Interviewer: The target is an anti-sigma factor antagonist from Bacteroidota. Its sequence is: MDVEKENFSDVMVLTLVAKDANLSRSDIFKEYVFEEIESGESNIVISFENVEYLDSSFLGALVAILKKLTPIGGKLVLVELNNDIQNLFELTRLDKIFIIRNSVDSAYIEFKK

The starting antibody Fv, numbered sequentially along each chain, is: VH: DVQLQESGPSLVKPSQTLSLTCSVTGDLINIDIWSWIRKFPGNRLEYMGYVFLGEFPKYNPSLKSRISITRDTSKNQYYLDLNSVTTEDTATYYCANRRFKYWGQGTLVTVSA VL: DIVLTQSPATLSVTPGNSVSLSCRASQSVGSRLHWYQQKSHESPRLLIKFMNMRDSGIPSRFSGSGSGTDFTLSINSVETEDFGMYFCQQRNQFPYTFGGGTKLEIK

Modelled complex:
Amino acid sequence: MDVEKENFSDVMVLTLVAKDANLSRSDIFKEYVFEEIESGESNIVISFENVEYLDSSFLGALVAILKKLTPIGGKLVLVELNNDIQNLFELTRLDKIFIIRNSVDSAYIEFKK
Amino acid sequence: DVQLQESGPSLVKPSQTLSLTCSVTGDLINIDIWSWIRKFPGNRLEYMGYVFLGEFPKYNPSLKSRISITRDTSKNQYYLDLNSVTTEDTATYYCANRRFKYWGQGTLVTVSA
Amino acid sequence: DIVLTQSPATLSVTPGNSVSLSCRASQSVGSRLHWYQQKSHESPRLLIKFMNMRDSGIPSRFSGSGSGTDFTLSINSVETEDFGMYFCQQRNQFPYTFGGGTKLEIK
Repeated sequence: MDVEKENFSDVMVLTLVAKDANLSRSDIFKEYVFEEIESGESNIVISFENVEYLDSSFLGALVAILKKLTPIGGKLVLVELNNDIQNLFELTRLDKIFIIRNSVDSAYIEFKK
Repeated sequence: DVQLQESGPSLVKPSQTLSLTCSVTGDLINIDIWSWIRKFPGNRLEYMGYVFLGEFPKYNPSLKSRISITRDTSKNQYYLDLNSVTTEDTATYYCANRRFKYWGQGTLVTVSA
Repeated sequence: DIVLTQSPATLSVTPGNSVSLSCRASQSVGSRLHWYQQKSHESPRLLIKFMNMRDSGIPSRFSGSGSGTDFTLSINSVETEDFGMYFCQQRNQFPYTFGGGTKLEIK
């Protein structure tokens, strides 16, 4: 899975460059993010602006990323989810675990708490 | 949807400061990182820079210390100041979001004596 | 800075025919190459993001392709509304840069 990395101040924004975030991509993406965390990144935004479909394997990867960030005081914010993906998070109750915002700008305030 | 509108003087004298405002209207929840771009006579586009959260600017090195991009969150306005202008700064100035999906209409600024 | 060279500078085409516009980068930009259309007296319009992904609402006659340094925008069966300027943009390395543009005009 191709991922665009942008740094805004101390926030790393990762944009998924794919329409489908599925099983074939989930482990590769997770390991990419784990390497960034181990290199010192702790304030991470993941943008779904290009993503039309997301499955349970990718949800598992997101949970693993969150679990790796929590012990080091890091934060994960998900942005730009389409309505179908938003509904998937609500149906699975993962909207109660993840911080979801509309934009990168609105996501930044979560890193000031 | 988000709408952007540039405003400011259409004529500026050499050595003065060019000051422009980008006013953002529409769904405030979709406010993103805002950039300034200019188009010179002859259709050459130049990315000028952005401001993140009104606090963290990043500028094209070609503009060095001449440029300032700021934000007034209470008015949903972003500002461009370009110091010490010359006739080579004559251009149409645009504001746009991080992804260059939403653009203002553009405002022509002529620098002449 | 990464230089983007667009060719040709002007491309004359009869509506209904297909065209290809070239954008070459001075160094690899991966897939972080985007295409814009700008008609007279209008703002730029995003067509293709990330090399080959059409933005929402863009007709399927527009497509993008390429690799690292060599990119192509294709327009199948050009329509009269397609005439105007086309710009490529890289966002792989700051400062972001644009190509010099290709003018698509009626033959």

Designer: All structures and binding outcomes here are computer predictions, not measurements.

Interviewer: Does light-chain Phe50Asn raise, lower or preserve binding?

Designer: It is predicted to lower it sharply. Phe50, in CDR-L2, rests against the target's Glu4, Val17 and Asn50. With asparagine, no reliable binding arrangement emerges. A small polar amide probably cannot cover the surface that the ring does.

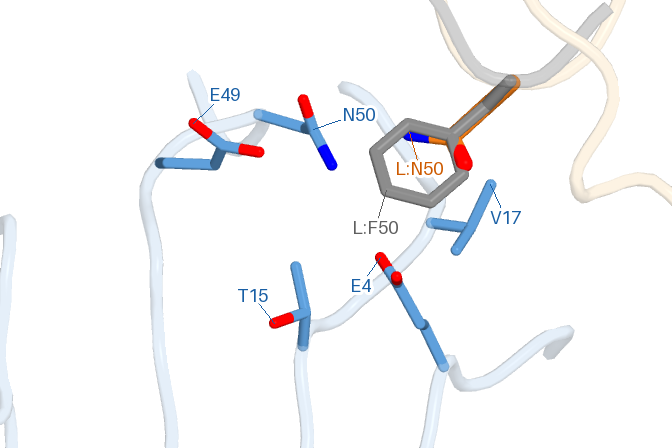
Light-chain Phe50Asn near target Glu4, Val17 and Asn50, with the old side chain gray, the new one orange and target residues blue. Only one of the repeated predictions is pictured each time, with dashes for its possible hydrogen bonds; the text follows the consensus of the predictions, so the two can differ.

Interviewer: How would you describe the impact of light-chain Phe50Arg?

Designer: Strongly negative, the model suggests, and again the complex is uncertain. Arginine could in principle pair with the target's Glu4, but a flexible, charged chain seems a poor replacement for a flat hydrophobic face against Val17.

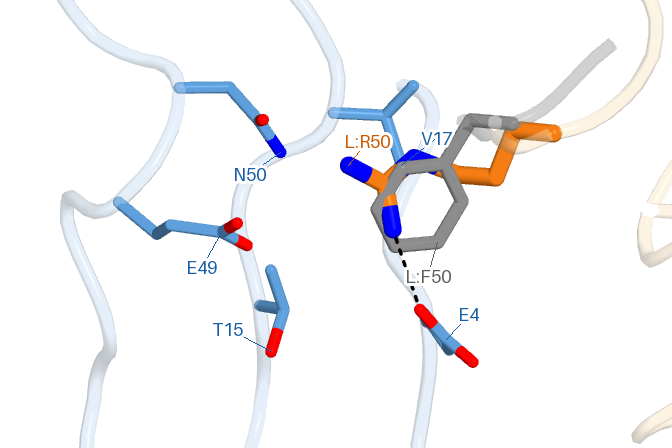
Light-chain Phe50Arg beside target Glu4, Val17 and Asn50.

Interviewer: After light-chain Arg32Ser, does the antibody bind more or less avidly?

Designer: Apparently neither; predicted binding is about unchanged, so the parent, our best design so far, stays. In CDR-L1, Arg32 forms a salt bridge with the target's Asp2, hydrogen-bonds to the Val3 backbone and leans on Glu4. Serine trades all that for a hydrogen bond to Glu4, so the charge looks dispensable.

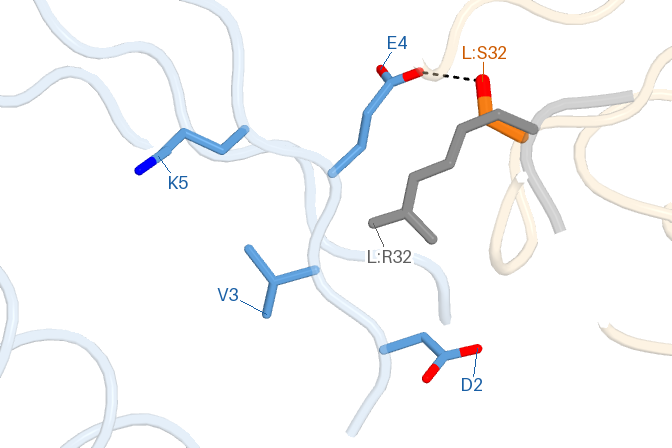
Light-chain Arg32Ser with target Asp2, Val3 and Glu4.

Interviewer: Do heavy-chain Asp32Asn, Ile33Leu and Arg99Lys together give the target a stronger partner?

Designer: No, a weaker one is predicted. In CDR-H1, Asn32 removes a negative charge near the target's Glu80, and Leu33 keeps the contact with target Phe8. In CDR-H3, Lys99 retains salt bridges to target Glu4 and Glu6, but loses arginine's bridge to Glu49 and hydrogen bond to Thr15. That may be the cost, though this mutant cannot separate the three substitutions.

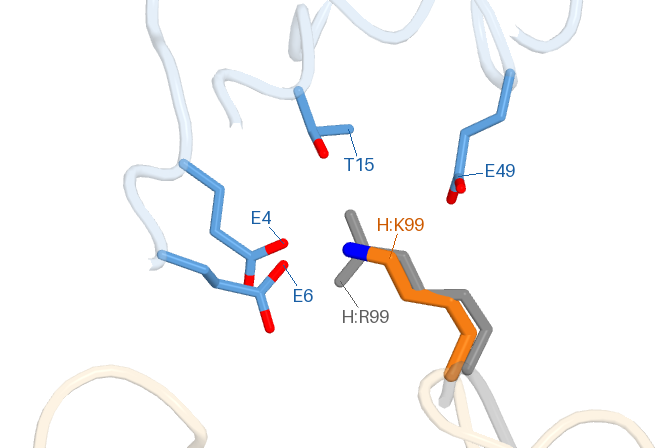
Heavy-chain Arg99Lys among target Glu4, Glu6, Thr15 and Glu49.

Interviewer: Indicate whether light-chain Lys49Leu raises, lowers or preserves binding.

Designer: It lowers predicted binding a great deal. This framework lysine, just before CDR-L2, hydrogen-bonds to the target's Asn50. Leucine's side chain cannot donate that bond, which may be why the mutant has no dependable docking position.

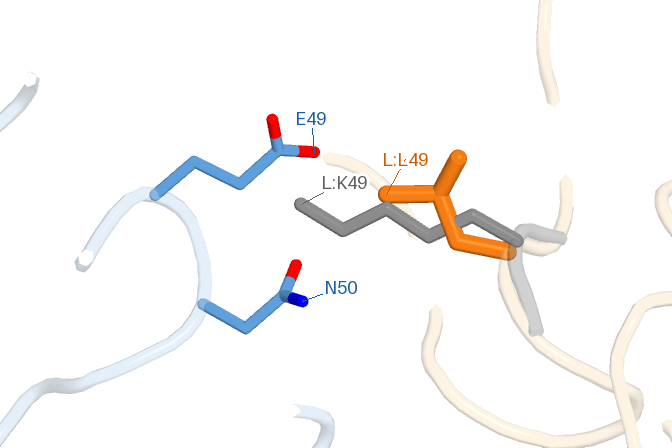
Light-chain Lys49Leu near target Glu49 and Asn50, with the mutant laid onto the parent's pose.

Interviewer: What is the impact of heavy-chain Ile29Ser, Asn30Gly and Ile33Thr together?

Designer: Negligible, by prediction, and none is kept. These CDR-H1 substitutions give up Ile29's packing and Asn30's faint contact with the target's Asn102. Thr33 only grazes target Asp105, where isoleucine lay against Phe8. Either those contacts matter little, or gains and losses cancel.

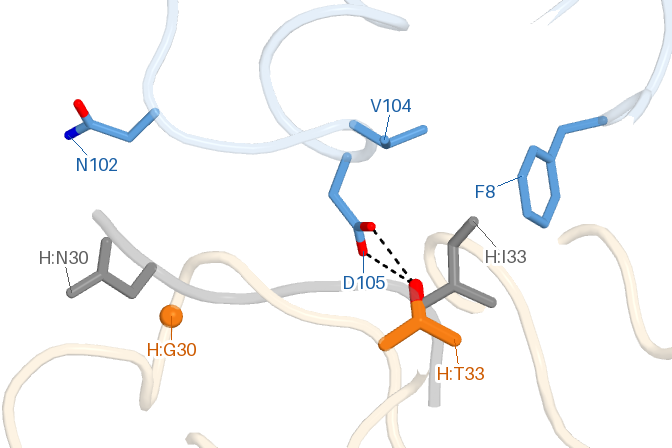
Heavy-chain Ile33Thr and Asn30Gly with target Phe8, Asn102 and Asp105.

Interviewer: With heavy-chain Arg99Leu, is binding more or less avid?

Designer: Far less avid, the model indicates, with no convincing complex. Arginine's guanidinium group engages the target's Glu4, Glu6, Glu49 and Thr15 together. Leucine offers neither charge nor hydrogen bonds, presumably leaving that acidic cluster without its main partner.

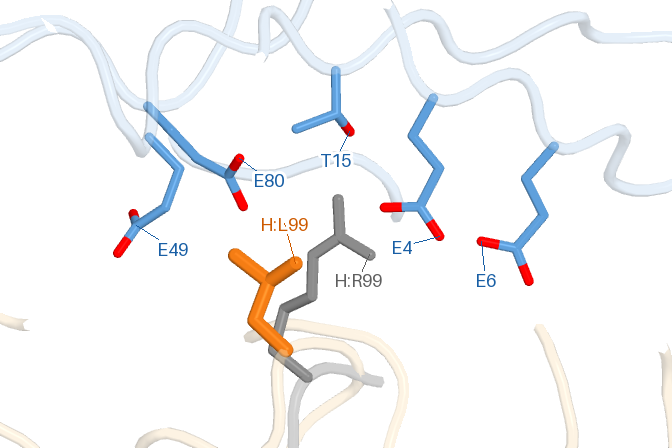
Heavy-chain Arg99Leu facing target Glu4, Glu6, Thr15 and Glu49.

Interviewer: Could heavy-chain Tyr50Leu with light-chain Arg32Lys and Phe50Ile make a stronger partner?

Designer: No, a much weaker one is expected, and its placement is unresolved. It removes two rings: heavy-chain Tyr50, in CDR-H2, from the target's Phe8, and light-chain Phe50 from Val17. Lys32 keeps its charge. Earlier mutants make light-chain Phe50 a suspect, but no substitution is isolated here.

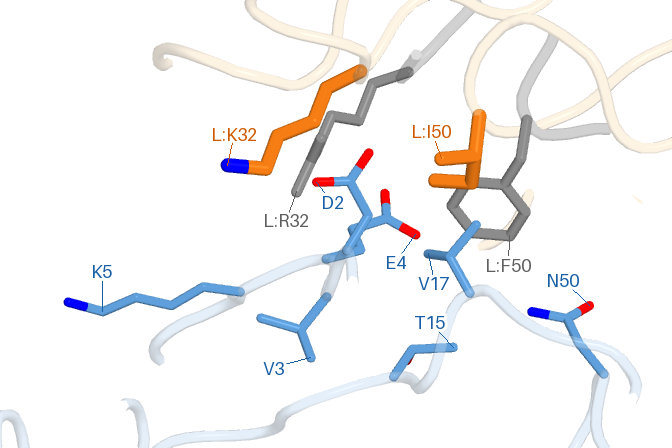
Light-chain Phe50Ile and Arg32Lys near target Asp2, Glu4, Val17 and Asn50.

Interviewer: Does light-chain Lys49Met raise, lower or preserve binding?

Designer: It lowers it steeply in the prediction, leaving no trustworthy arrangement. Methionine approximates lysine's length but lacks the amino group that bonds to the target's Asn50. Taken with the leucine result, this suggests the charged, hydrogen-bonding tip matters more than bulk.

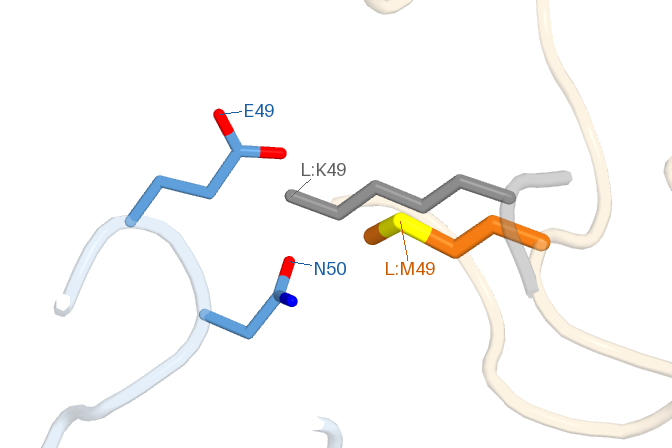
Light-chain Lys49Met beside target Glu49 and Asn50.

Interviewer: How would you describe the impact of heavy-chain Ile29Ser alone?

Designer: Positive, according to the model, and this mutant becomes the parent. Serine still sits against the target's Asn102, and a small polar group may suit that amide better than isoleucine does. However, heavy-chain Arg98 loses its salt bridge to target Glu49, so the contacts do not clearly explain the gain.

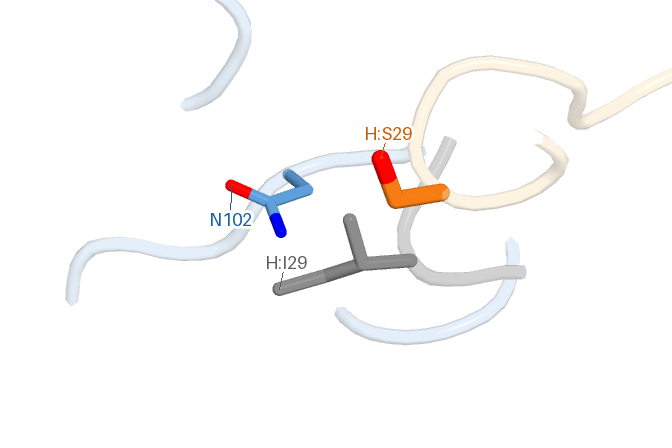
Heavy-chain Ile29Ser next to target Asn102.

Interviewer: After light-chain Phe50Trp, does the new parent bind more or less avidly?

Designer: Less avidly, the prediction says. Tryptophan keeps the target's Val17 and Asn50 but exchanges Glu4 for Thr15. Unlike asparagine or arginine, it preserves a defined complex, so an aromatic face seems to help, with phenylalanine's size fitting better.

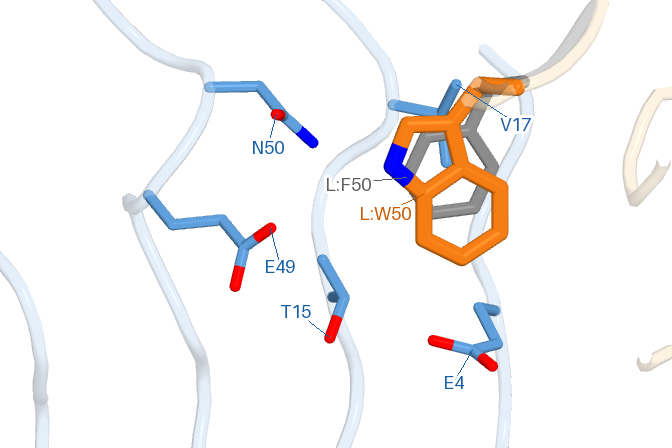
Light-chain Phe50Trp with target Glu4, Thr15, Val17 and Asn50.

Interviewer: Do heavy-chain Ile31Val and Tyr50Phe with light-chain Phe50Leu yield a stronger partner?

Designer: No, a far weaker one in the model, with no settled binding mode. Heavy-chain Ile31 only brushes the target's Ser103 and Asp105 in the parent. Heavy-chain position 50 keeps its ring but loses a hydroxyl, while light-chain position 50 loses its ring. That loss fits the earlier pattern, although the others may contribute.

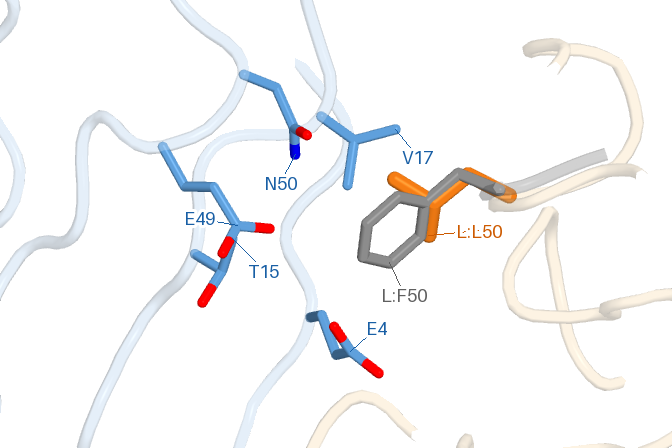
Light-chain Phe50Leu near target Glu4, Val17 and Asn50.

Interviewer: Indicate whether light-chain Arg32Leu raises, lowers or preserves binding.

Designer: It raises predicted binding and is carried forward. Leucine gives up the salt bridge to the target's Asp2 and the bond to the Val3 backbone, but stays against Glu4. Since serine merely matched arginine, I infer that compact nonpolar packing, perhaps on the carbon stem of Glu4, is worth more here than polar bonds.

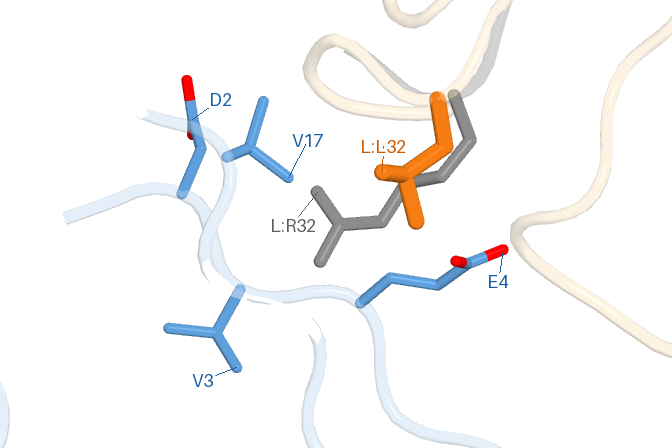
Light-chain Arg32Leu with target Asp2, Val3 and Glu4.

Interviewer: What is the impact of heavy-chain Asn30Gly by itself?

Designer: Negligible, the model suggests, so the parent stands. Asparagine skims the target's Asn102 and Ser103, and glycine skims only Ser103, so the side chain seems to add little. Target Asp105 also loses its salt bridge with heavy-chain framework Arg71 and lies near the like-charged heavy-chain Asp32, without evident net cost.

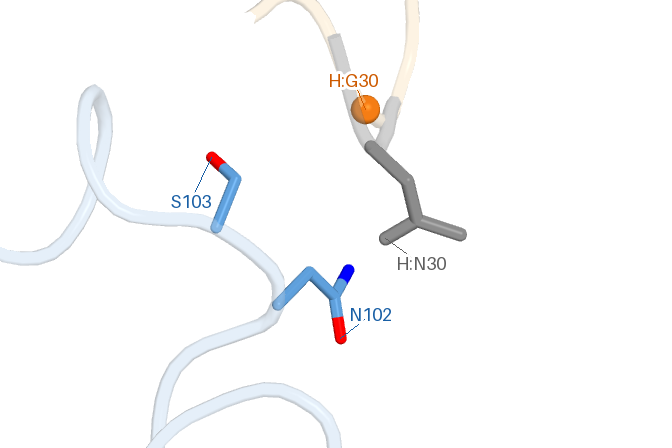
Heavy-chain Asn30Gly beside target Asn102 and Ser103.

Interviewer: After heavy-chain Asn30Gly and Ile31Glu with light-chain Gly30Ser, is binding more or less avid?

Designer: More avid, by prediction, and all three enter the parent. Heavy-chain Gly30 now hydrogen-bonds through its backbone to the target's Ser103, while Glu31, like isoleucine, hardly meets Asp105. Light-chain Ser30 adds a hydrogen bond to target Asp2 where glycine had no stable contact.

Heavy-chain Leu53 and Arg71 let go of target Asp105, and Arg98 of Phe8. The new bonds may outweigh those losses. Asn30Gly alone was neutral, so the gain appears to need at least one companion substitution, but I cannot say which.

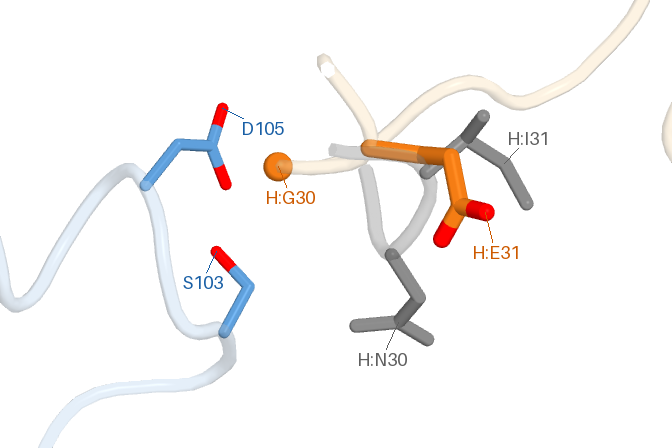
Heavy-chain Asn30Gly and Ile31Glu near target Ser103 and Asp105, with the old binder laid onto the new pose.

Interviewer: Do heavy-chain Gly30Ser and Tyr50Phe with light-chain Leu32Gly give a stronger partner?

Designer: No, a much weaker one is predicted. Heavy-chain Ser30 loses the backbone bond to the target's Ser103. Heavy-chain Phe50 stays on target Phe8 but lacks the hydroxyl that, in this parent, bonds to the Asn7 backbone. Light-chain Gly32 abandons target Glu4, and light-chain Met53 leaves Lys19. A little new packing on target Asp2 and Asp105 apparently cannot compensate, though the blame cannot be divided.

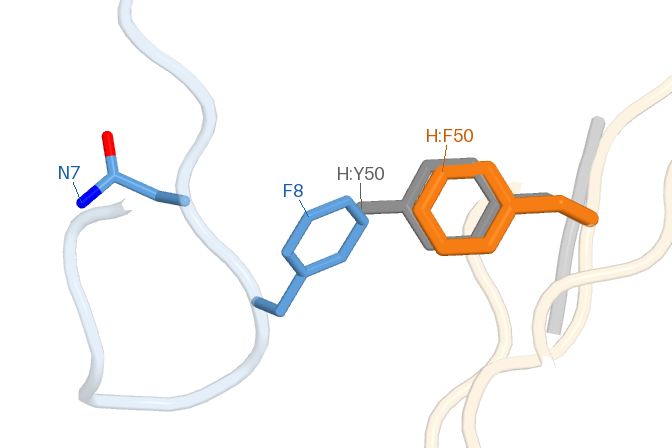
Heavy-chain Tyr50Phe with target Asn7 and Phe8.

Interviewer: Which design is best overall?

Designer: The one carrying heavy-chain Ile29Ser, Asn30Gly and Ile31Glu with light-chain Gly30Ser and Arg32Leu. It is predicted to bind far better than the start, with a confidently modelled interface. Its sequence is: VH: DVQLQESGPSLVKPSQTLSLTCSVTGDLSGEDIWSWIRKFPGNRLEYMGYVFLGEFPKYNPSLKSRISITRDTSKNQYYLDLNSVTTEDTATYYCANRRFKYWGQGTLVTVSA VL: DIVLTQSPATLSVTPGNSVSLSCRASQSVSSLLHWYQQKSHESPRLLIKFMNMRDSGIPSRFSGSGSGTDFTLSINSVETEDFGMYFCQQRNQFPYTFGGGTKLEIK

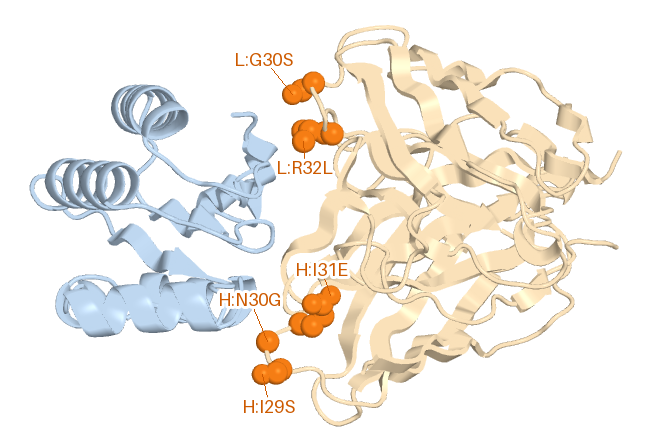
The final complex, with the target pale blue, the binder pale orange and side chains that differ from the start as orange spheres.

Interviewer: What does this target want from a binder?

Designer: The predictions favor three anchors: heavy-chain Arg99 in the target's Glu4, Glu6 and Glu49 cluster, light-chain Phe50 against Glu4, Val17 and Asn50, and light-chain Lys49 hydrogen-bonding to Asn50. Heavy-chain Tyr50, Phe52, Leu53 and Phe56 cover the target's Phe8 and Tyr108, and Arg98 pairs with Glu6, though none of these is tested alone.

Around the anchors, the model prefers leucine at light-chain 32 and serine at heavy-chain 29. As a set, it also favors heavy-chain Gly30 and Glu31 with light-chain Ser30, which bring hydrogen bonds to target Ser103 and Asp2.

The predictions argue against hydrophobic replacements for heavy-chain Arg99 or light-chain Lys49, and against enlarging or removing the light-chain Phe50 ring. They also caution against preserving every salt bridge: the best design does without those to target Asp2 and Asp105.